A tryptophan dominates this site, exposed on a target helix between an aspartate and a phenylalanine, with an isoleucine close by and acidic residues around it. A binder here needs flat, greasy side chains for the tryptophan and isoleucine, and polar or positive ones for the acids. The target is a Knr4/Smi1-like domain-containing protein from an unclassified member of the Spirochaetota, and the sequence may be only one domain of it. The binder is a 71-residue helical miniprotein. All the structures here are computed, and every effect on binding is likewise a calculation, resting on how a structure prediction model judged the interface; nothing was measured.

Target sequence: MGNTYKALKKSFGKYAVPDMLKELCDYWDNNPYYFAGSIEIQADEEHIAHDWFGDIEEGYSKVLPFGIDGAGSLIGFWLYEDGMTPDNAPVIFLSSEGVGSTVIADNLADYLVMLTANRDYVPFDGEFLEYEEEQRGESGEYRAWLKSKFGLDPVDDPEPLWEKGKSRHPDFEEWAESL
Starting binder: EIDELLKEVKKKVKNPERFKDYRMLFFRARRIDARRRFLLRRYGKLSEEDKEELKEMKEELVESMKKFLAQ

This is the structural model for those sequences.
Amino acid sequence: MGNTYKALKKSFGKYAVPDMLKELCDYWDNNPYYFAGSIEIQADEEHIAHDWFGDIEEGYSKVLPFGIDGAGSLIGFWLYEDGMTPDNAPVIFLSSEGVGSTVIADNLADYLVMLTANRDYVPFDGEFLEYEEEQRGESGEYRAWLKSKFGLDPVDDPEPLWEKGKSRHPDFEEWAESL
Amino acid sequence: EIDELLKEVKKKVKNPERFKDYRMLFFRARRIDARRRFLLRRYGKLSEEDKEELKEMKEELVESMKKFLAQ
């Protein structure tokens, strides 16, 4: 197991890292230059979530970051109820730009499928970036890996998965703003 | 450099409004680092244009932090 999984396991504390995320860490460690948009798989070793929530425990204690984007936004699990685990939690995007934070996907599998579209979420506009056709082809190895490893089919349009996550978790924005 | 200025900025946070300013400065610093790492991962190196862009972002951030500290 590579350095990414070990760091994530440590930062997750009492929570188990989902098997799918563990396999993604191995993929990432062996393919670190690019796999999907600007996304990096990264443990929150520096406790960036504390700064995002202003050291408010009711906020940062309910988030388990596992990634970042090219603008420094955090991607993680939202454990909004006692007894939740990462295996059944939605994935959230905590914007580094002060606006546009969202439930990005209903669960980890949906998020990994969403990434096959190779389109970064743009929080200012509330939409996904349009990449050149050549850039979309650059995720071919990731798409093949995801299909081979988990039987998950890629998508060209991430928006239906995003809308699914938002509709199933409509209270995230209000919760984040209440803190 | 930037890390040291951010520590000084954080020390001067006395109320929720000043914390919002600190948070924005903190995440601007993260944006610079994330962009640098993305460019290195995506293209294998930083072009001279990339280096100049990152330098300008850093200079603007330092100036913003100094203005915060002067308040």
């Amino acid at each position: 197991m590579g350095n990414t999984y070990k760091a994530l396991k440590k930062s997750f504390g009492k929570y188990a890292v989902p098997d799918m995320l563990k396999e993604l860490c191995d993929y990432w460690d062996n393919n670190p230059y690019y796999f999907a948009g600007s996304i990096e798989i990264q443990a929150d070793e520096e406790h960036i979530a504390h700064d995002w929530f202003g050291d408010i425990e009711e906020g940062y204690s309910k988030v388990l970051p596992f990634g970042i984007d090219g603008a420094g936004s955090l991607i993680g699990f939202w454990l909004y109820e006692d007894g939740m685990t990462p295996d059944n939690a939605p994935v959230i995007f905590l914007s580094s730009e002060g606006v546009g934070s969202t439930v990005i996907a209903d669960n980890l599998a949906d998020y990994l499928v969403m990434l096959t579209a190779n389109r970064d979420y743009v929080p200012f506009d509330g939409e996904f970036l349009e990449y050149e056709e050549e850039q979309r082809g650059e995720s071919g190895e990731y798409r093949a890996w995801l299909k081979s490893k988990f039987g998950l089919d890629p998508v060209d349009d991430p928006e239906p998965l995003w809308e699914k996550g938002k509709s199933r978790h409509p209270d995230f924005e209000e919760w984040a703003e209440s803190l | 450099e930037i890390d040291e200025l951010l520590k000084e900025v954080k020390k001067k946070v006395k109320n929720p409004e000043r914390f919002k300013d600190y948070r924005m400065l903190f995440f601007r610093a993260r944006r610079i680092d994330a962009r640098r790492r993305f460019l290195l991962r995506r293209y294998g190196k930083l072009s001279e244009e990339d280096k100049e862009e990152l330098k300008e972002m850093k200079e603007e951030l330092v100036e913003s932090m100094k203005k915060f500290l002067a308040q």

The tryptophan is target Trp52, flanked by Asp51 and Phe53. In the starting model, the binder's second helix did most of the work. Its Phe27 lay against target Ile48, Trp52 and Ser96, while Phe26 covered Ile48 and Asp51. Binder Tyr22 hydrogen-bonded to Asp51, and Lys10, on the first helix, formed a salt bridge with the same aspartate. Further along helix 2, Ala34 met target Gly70 and Ala71, Arg37 paired with Glu40, Arg41 reached the loop at Pro32 and Tyr33, and Arg42 paired with Glu138.

The first round combined three helix 2 mutations, Y22M/R30Q/R42A. With them in place, the starting design was predicted to remain the better binder, so it was kept. Tyr22 had hydrogen-bonded to Asp51, Arg30 had touched Ile48 and bonded to the backbone of Gly72, and Arg42 had held its salt bridge with Glu138. The variant's pose was too uncertain to read new contacts from. A likely reason is the loss of polar and charged partners, though the three losses cannot be separated.

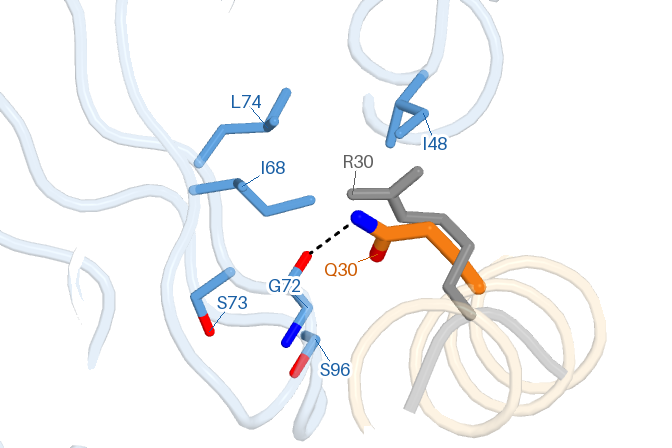
Close-up of R30Q, with the old side chain in gray, the new one in orange and target residues including Ile48, Ile68 and Gly72 in blue. Dashes in these pictures mark polar contacts in a single prediction; some don't hold up in repeat predictions, and the text doesn't count them.

The next round tested E1M/F27Y/A34N. Bearing these, the binder was predicted to bind the target less strongly, and the starting design stayed in place. Glu1, at the loose N-terminus, had no steady partner. Phe27 sat in the greasy patch by Trp52, and Ala34 lay against Gly70 and Ala71. The new pose was again unreliable. Perhaps the added polarity at 27 and 34 suited those surfaces poorly, but the round does not say which mattered.

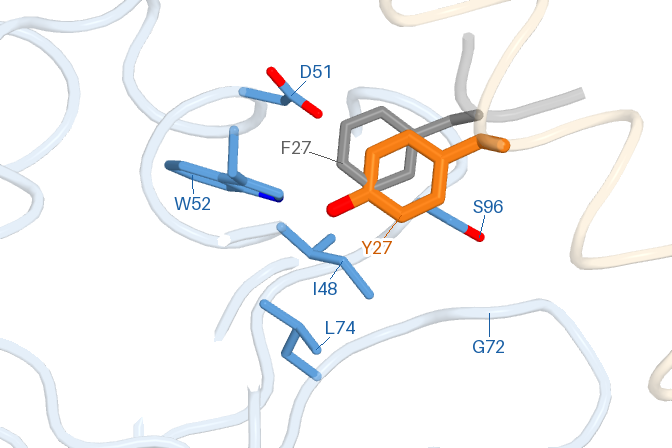
Close-up of F27Y beside target Ile48, Asp51, Trp52 and Ser96.

R23T/F27S/F38L followed, all on helix 2. With these changes, recognition of the target was expected to deteriorate, and the starting design was retained. Arg23 had lain on Trp52 and bonded to its backbone, Phe27 had filled the patch beside it, and Phe38 had rested on target Ser38. No dependable contacts could be read for the replacements. Serine at 27 gives up a large aromatic surface, which may explain the loss, but the other two mutations were never separated from it here.

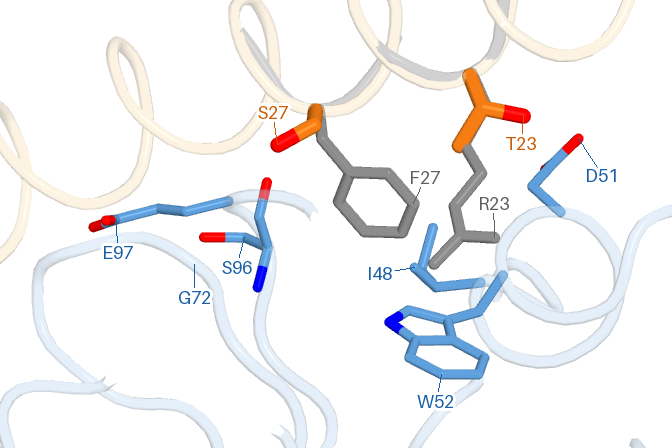
Close-up of F27S and R23T, laid onto the earlier design's pose, near target Ile48, Trp52 and Glu97.

Then came M24R/R31A/A34V, three more helix 2 mutations. When they were modeled, the complex was predicted to be stabilized, and this variant became the best design so far. Met24 had touched target Glu97, whereas Arg24 found no steady partner. Ala31 still met Ala71, as Arg31 had, and Val34 kept to Gly70. These contacts do not explain the gain. They show only that a small residue at 31 was enough to keep Ala71 in touch, and that a slightly larger greasy one was accepted at 34.

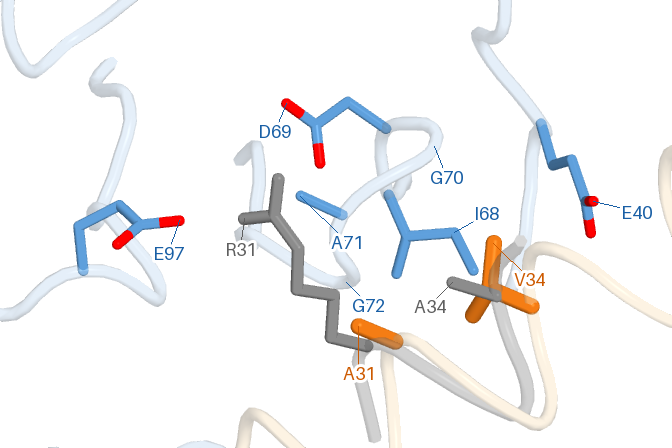
Close-up of A34V and R31A near target Ile68, Gly70, Ala71 and Gly72.

F27G/R41F/R42K was built on that design. Benchmarked against it, the variant was predicted to rank lower for binding, and it was dropped. Phe27 had covered Ile48, Trp52, Gly72 and Ser96; Gly27 only grazed Ala71, Gly72 and Ser96. Phe41 rested on Pro32, Tyr33 and Tyr34 but gave up Arg41's bond to the backbone of Asn31 and its contact with Trp28. Lys42 gained a bond to the backbone of Glu134, and Lys10 and Arg24 also picked up contacts. The likeliest cost is the missing aromatic ring at 27, though position 41 changed too.

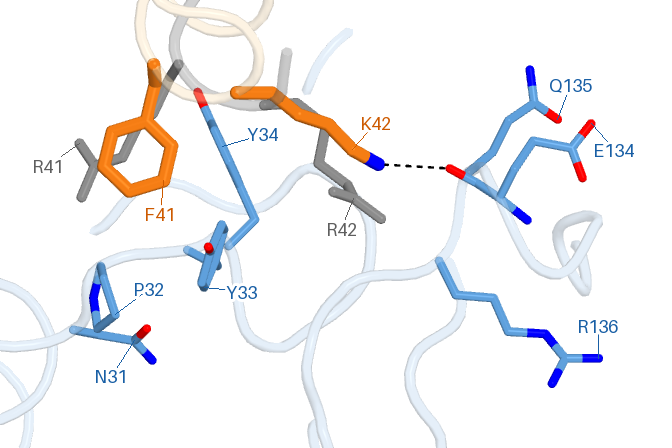
Close-up of R41F and R42K beside target Pro32, Tyr33, Tyr34 and Glu134.

The next round paired R23S with F38L. Together these mutations were predicted to boost affinity for the target by a large margin, and the pair was carried forward as the best design so far. Arg23 had lain on Trp52 and bonded to its backbone; Ser23 bonded instead to the backbone of Asp51. Phe19, a neighbor on the binder, now reached Asp51, Trp52 and Phe53. Leu38 settled on target Ser38 where Phe38 had met Tyr34. The shorter side chain at 23 may have left Trp52 free for Phe19, but F38L came with it, so the credit is shared.

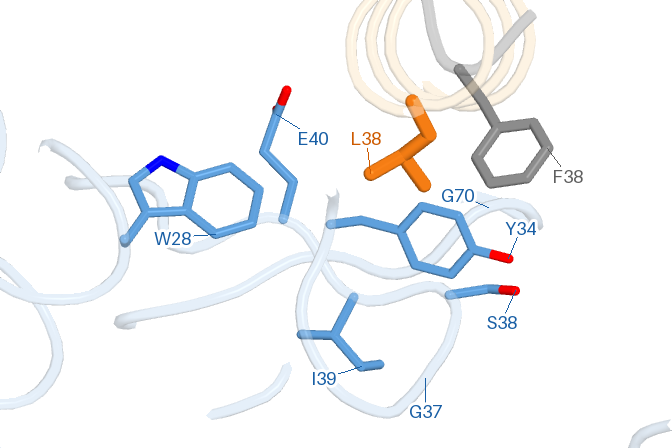
Close-up of F38L beside target Tyr34, Ser38 and Glu40.

F26I/V62I/K67E put one mutation in the interface and two on helix 3. If it went ahead, the best design so far was predicted to be much the better binder, so nothing changed. Phe26 had covered Ile48 and Asp51, which Ile26 only skimmed. Positions 62 and 67 had no steady target contact before or after. Small gains appeared elsewhere, including Arg37 against Glu40. The smaller, non-aromatic side chain at 26 is the plausible culprit.

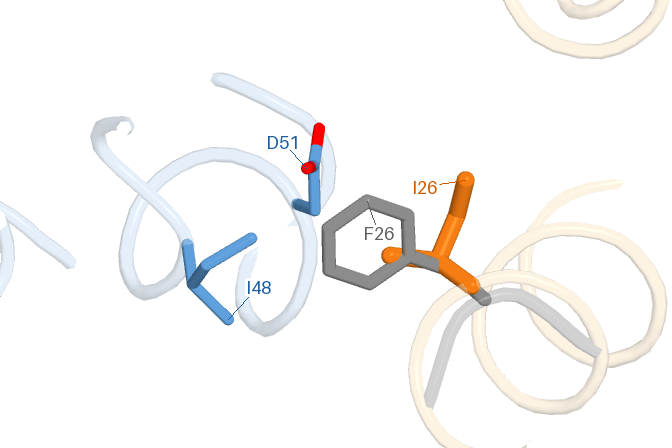
Close-up of F26I beside target Ile48 and Asp51.

R30Y/L40I/Y43K came next, all on helix 2. Bearing these, the binder was predicted to bind the target far less strongly, and the best design stayed. In that design Arg30 paired with Glu46, bonded to Gln42 and lay on Ile48, while Leu40 and Tyr43 had no steady target partners. The variant's pose was not trustworthy. Tyrosine cannot replace arginine's positive charge beside Glu46, which is a reasonable suspicion rather than a proven cause.

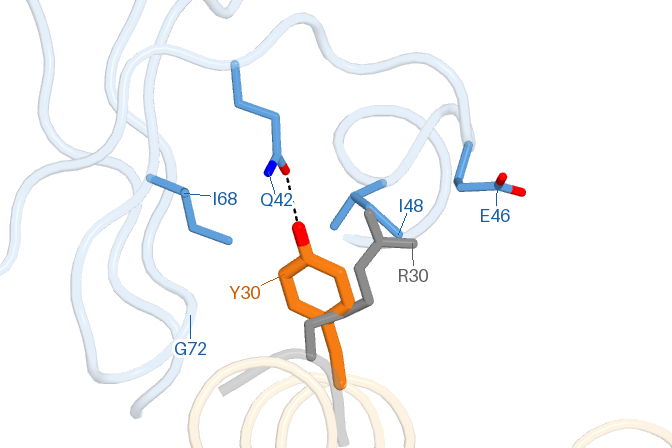
Close-up of R30Y near target Gln42, Glu46 and Ile48.

S23R/Y43K restored the arginine at 23 and changed Tyr43, which touched nothing steadily. Recognition of the target was expected to deteriorate sharply, and the variant was set aside. Arg23 returned to Trp52 and its backbone, and Phe19 lost Asp51, Trp52 and Phe53. Lys10 gained a salt bridge with Asp55. This fits the idea that a bulky residue at 23 competes with Phe19 for the tryptophan.

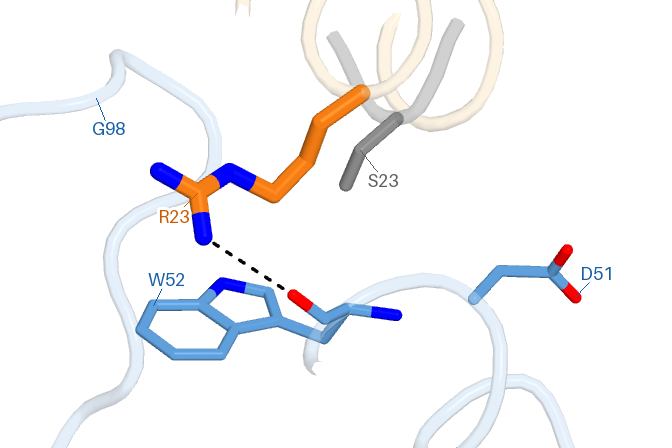
Close-up of S23R beside target Asp51 and Trp52.

S23A/R41N trimmed two polar positions. When it was modeled, the complex was predicted to be strongly destabilized, and the best design was unchanged. Ser23 had bonded to the backbone of Asp51. Arg41 had bonded to the backbones of Trp28, Asn31 and Tyr33 while lying across Trp28, Pro32 and Tyr33. No clear pose emerged to show what replaced them. Alanine's side chain cannot hydrogen-bond and asparagine is much shorter than arginine, so either loss could matter.

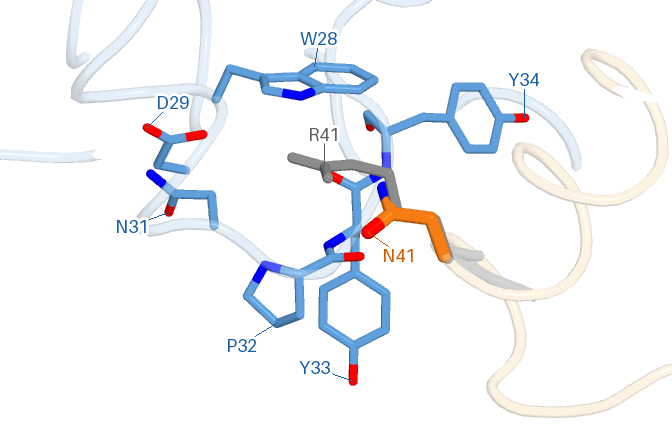
Close-up of R41N, laid onto the earlier design's pose, near target Trp28, Asn31, Pro32 and Tyr33.

A29N/R30Y/Y43K returned to position 30. Benchmarked against the best design so far, it was predicted to rank far lower for binding, and it went no further. Ala29 and Tyr43 had no steady target contacts, so Arg30, with its links to Gln42, Glu46 and Ile48, was the only interface residue altered. The variant's own contacts could not be read with confidence. Losing the charge opposite Glu46 again fits, though A29N may have contributed.

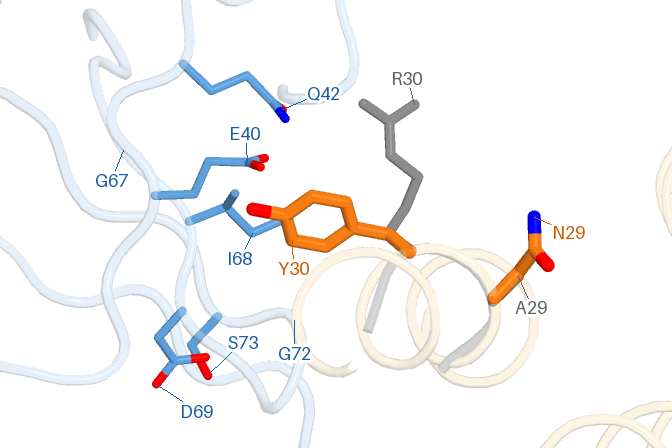
Close-up of R30Y and A29N, laid onto the earlier design's pose, near target Gln42, Ile68 and Gly72.

S23R/R30Y joined two mutations already seen in other company. It was predicted to compromise affinity for the target severely, and the best design held. Here the contacts were legible. Tyr30 kept Gln42 and Ile48 and added Gly72, but lost the salt bridge with Glu46. Arg23 went back to Trp52, and Phe19 again lost its three partners. Both changes may have cost something, and the round cannot weigh them.

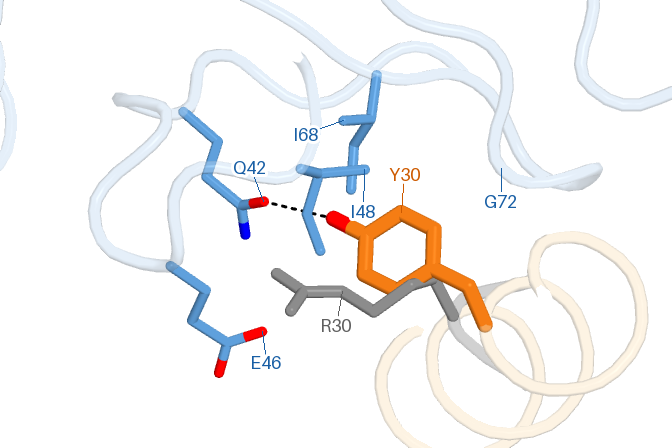
Close-up of R30Y beside target Gln42, Glu46, Ile48 and Gly72.

R30Y/L40I left out the change at 43. If it went ahead, the best design so far was predicted to be by far the better binder, so that design stayed. Leu40 had no steady target contact, while Arg30 had its usual three partners. The modeled pose was too doubtful to show where Tyr30 went. The lost positive charge remains the simplest explanation.

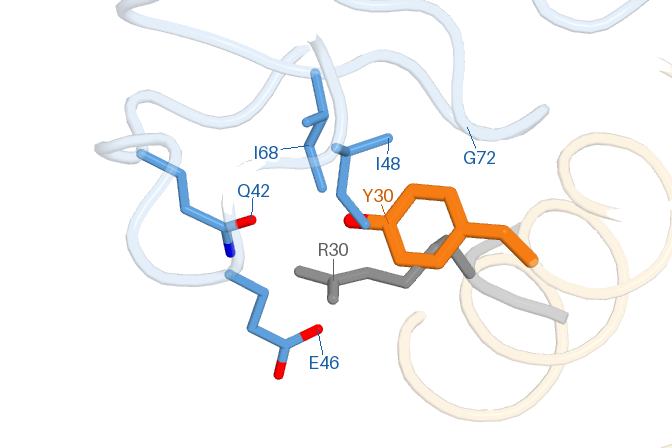
Close-up of R30Y near target Gln42, Glu46, Ile48 and Ile68.

F26Y/R35K/R41I was next. Bearing these, the binder was predicted to bind the target much less strongly, and they were not kept. Phe26 had covered Ile48 and Asp51, Arg35 had merely brushed Gly70, and Arg41 had gripped the Trp28 to Tyr33 stretch. No reliable new contacts were available. Isoleucine cannot form Arg41's side-chain hydrogen bonds, a likely part of the loss, but F26Y cannot be excluded.

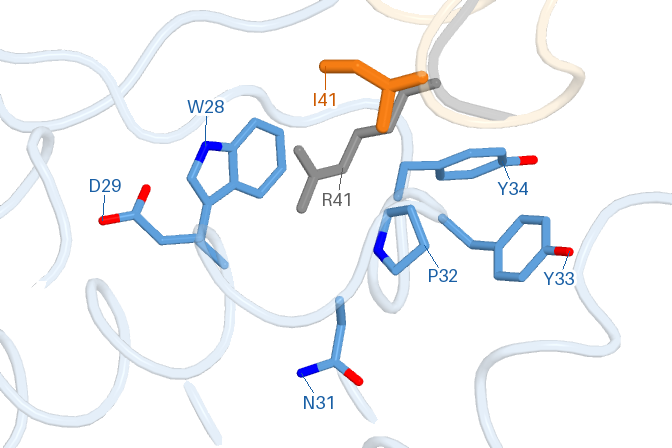
Close-up of R41I, laid onto the earlier design's pose, near target Trp28, Asn31, Pro32 and Tyr33.

Y22S/F26D/A31P altered three contact positions. Recognition of the target was expected to deteriorate badly, and the best design was kept. Tyr22 had bonded to Asp51 and lain against it, Phe26 had covered Ile48 and Asp51, and Ala31 had met Ala71. The replacements gave no dependable pose. Asp26 would put a negative charge near Asp51, and proline tends to break helices; either could do harm.

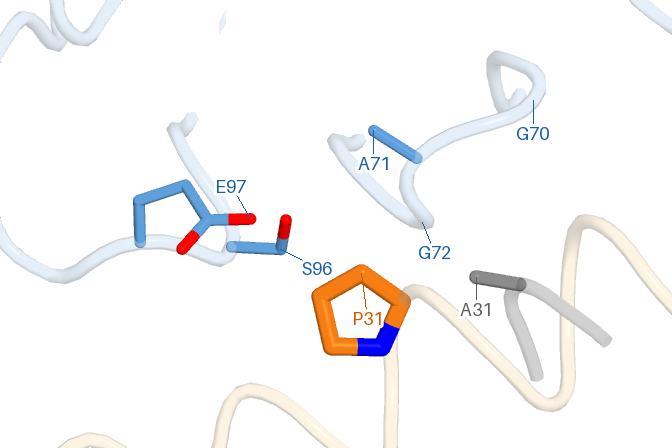
Close-up of A31P, laid onto the earlier design's pose, near target Gly70, Ala71 and Gly72.

F19H/A31W/V34R brought in larger or more polar side chains. When it was modeled, the complex was predicted to be greatly destabilized, and the variant was rejected. The binder also moved to a different pose. His19 met Tyr33 instead of the Asp51 to Gly54 stretch, Trp31 touched Gly70, Ala71, Asp120 and Val122, and Arg34 paired with Asp125 where Val34 had met Ile68. The new contacts evidently did not compensate, perhaps because Phe19's place by Trp52 was lost.

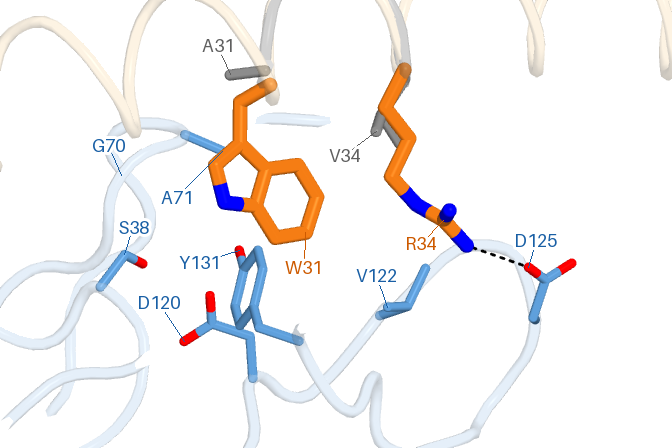
Close-up of A31W and V34R, with the old binder laid onto the new pose, near target Gly70, Ala71, Val122 and Asp125.

The best design overall was therefore the one carrying M24R/R31A/A34V and R23S/F38L, predicted to bind far better than the starting design.

Final binder: EIDELLKEVKKKVKNPERFKDYSRLFFRARAIDVRRRLLLRRYGKLSEEDKEELKEMKEELVESMKKFLAQ

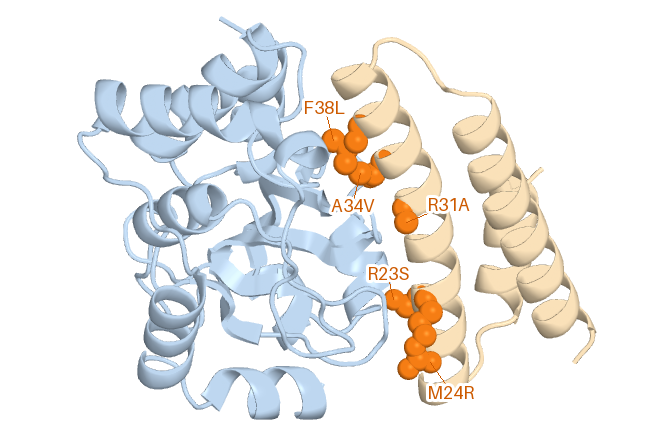
The whole final complex, with the target in pale blue, the binder in pale orange and the side chains that differ from the start as orange spheres.

For this target, the predictions favor a binder helix that keeps aromatic side chains at 19, 26 and 27, facing Trp52, Ile48 and Asp51. Every replacement tried at those positions came out worse, though always alongside other mutations. Serine at 23 is favored over arginine, probably because it leaves room for Phe19; alanine there also fared badly, but only with R41N. Arginine looks best at 30, where it can pair with Glu46, and at 41, where it holds the Trp28 to Tyr33 loop. Tyr22 and Lys10 both engage Asp51; changes at 22 failed only in company, and Lys10 was never varied. Small alanine at 31 and valine at 34 suit the Gly70, Ala71 and Ile68 surface, and leucine is accepted at 38. What to avoid, on this evidence, is polar or shrunken residues in the Trp52 patch, loss of positive charge near Glu46, and bulk at 23 or 31. Since no mutation was tested alone, these remain predictions worth separating one at a time.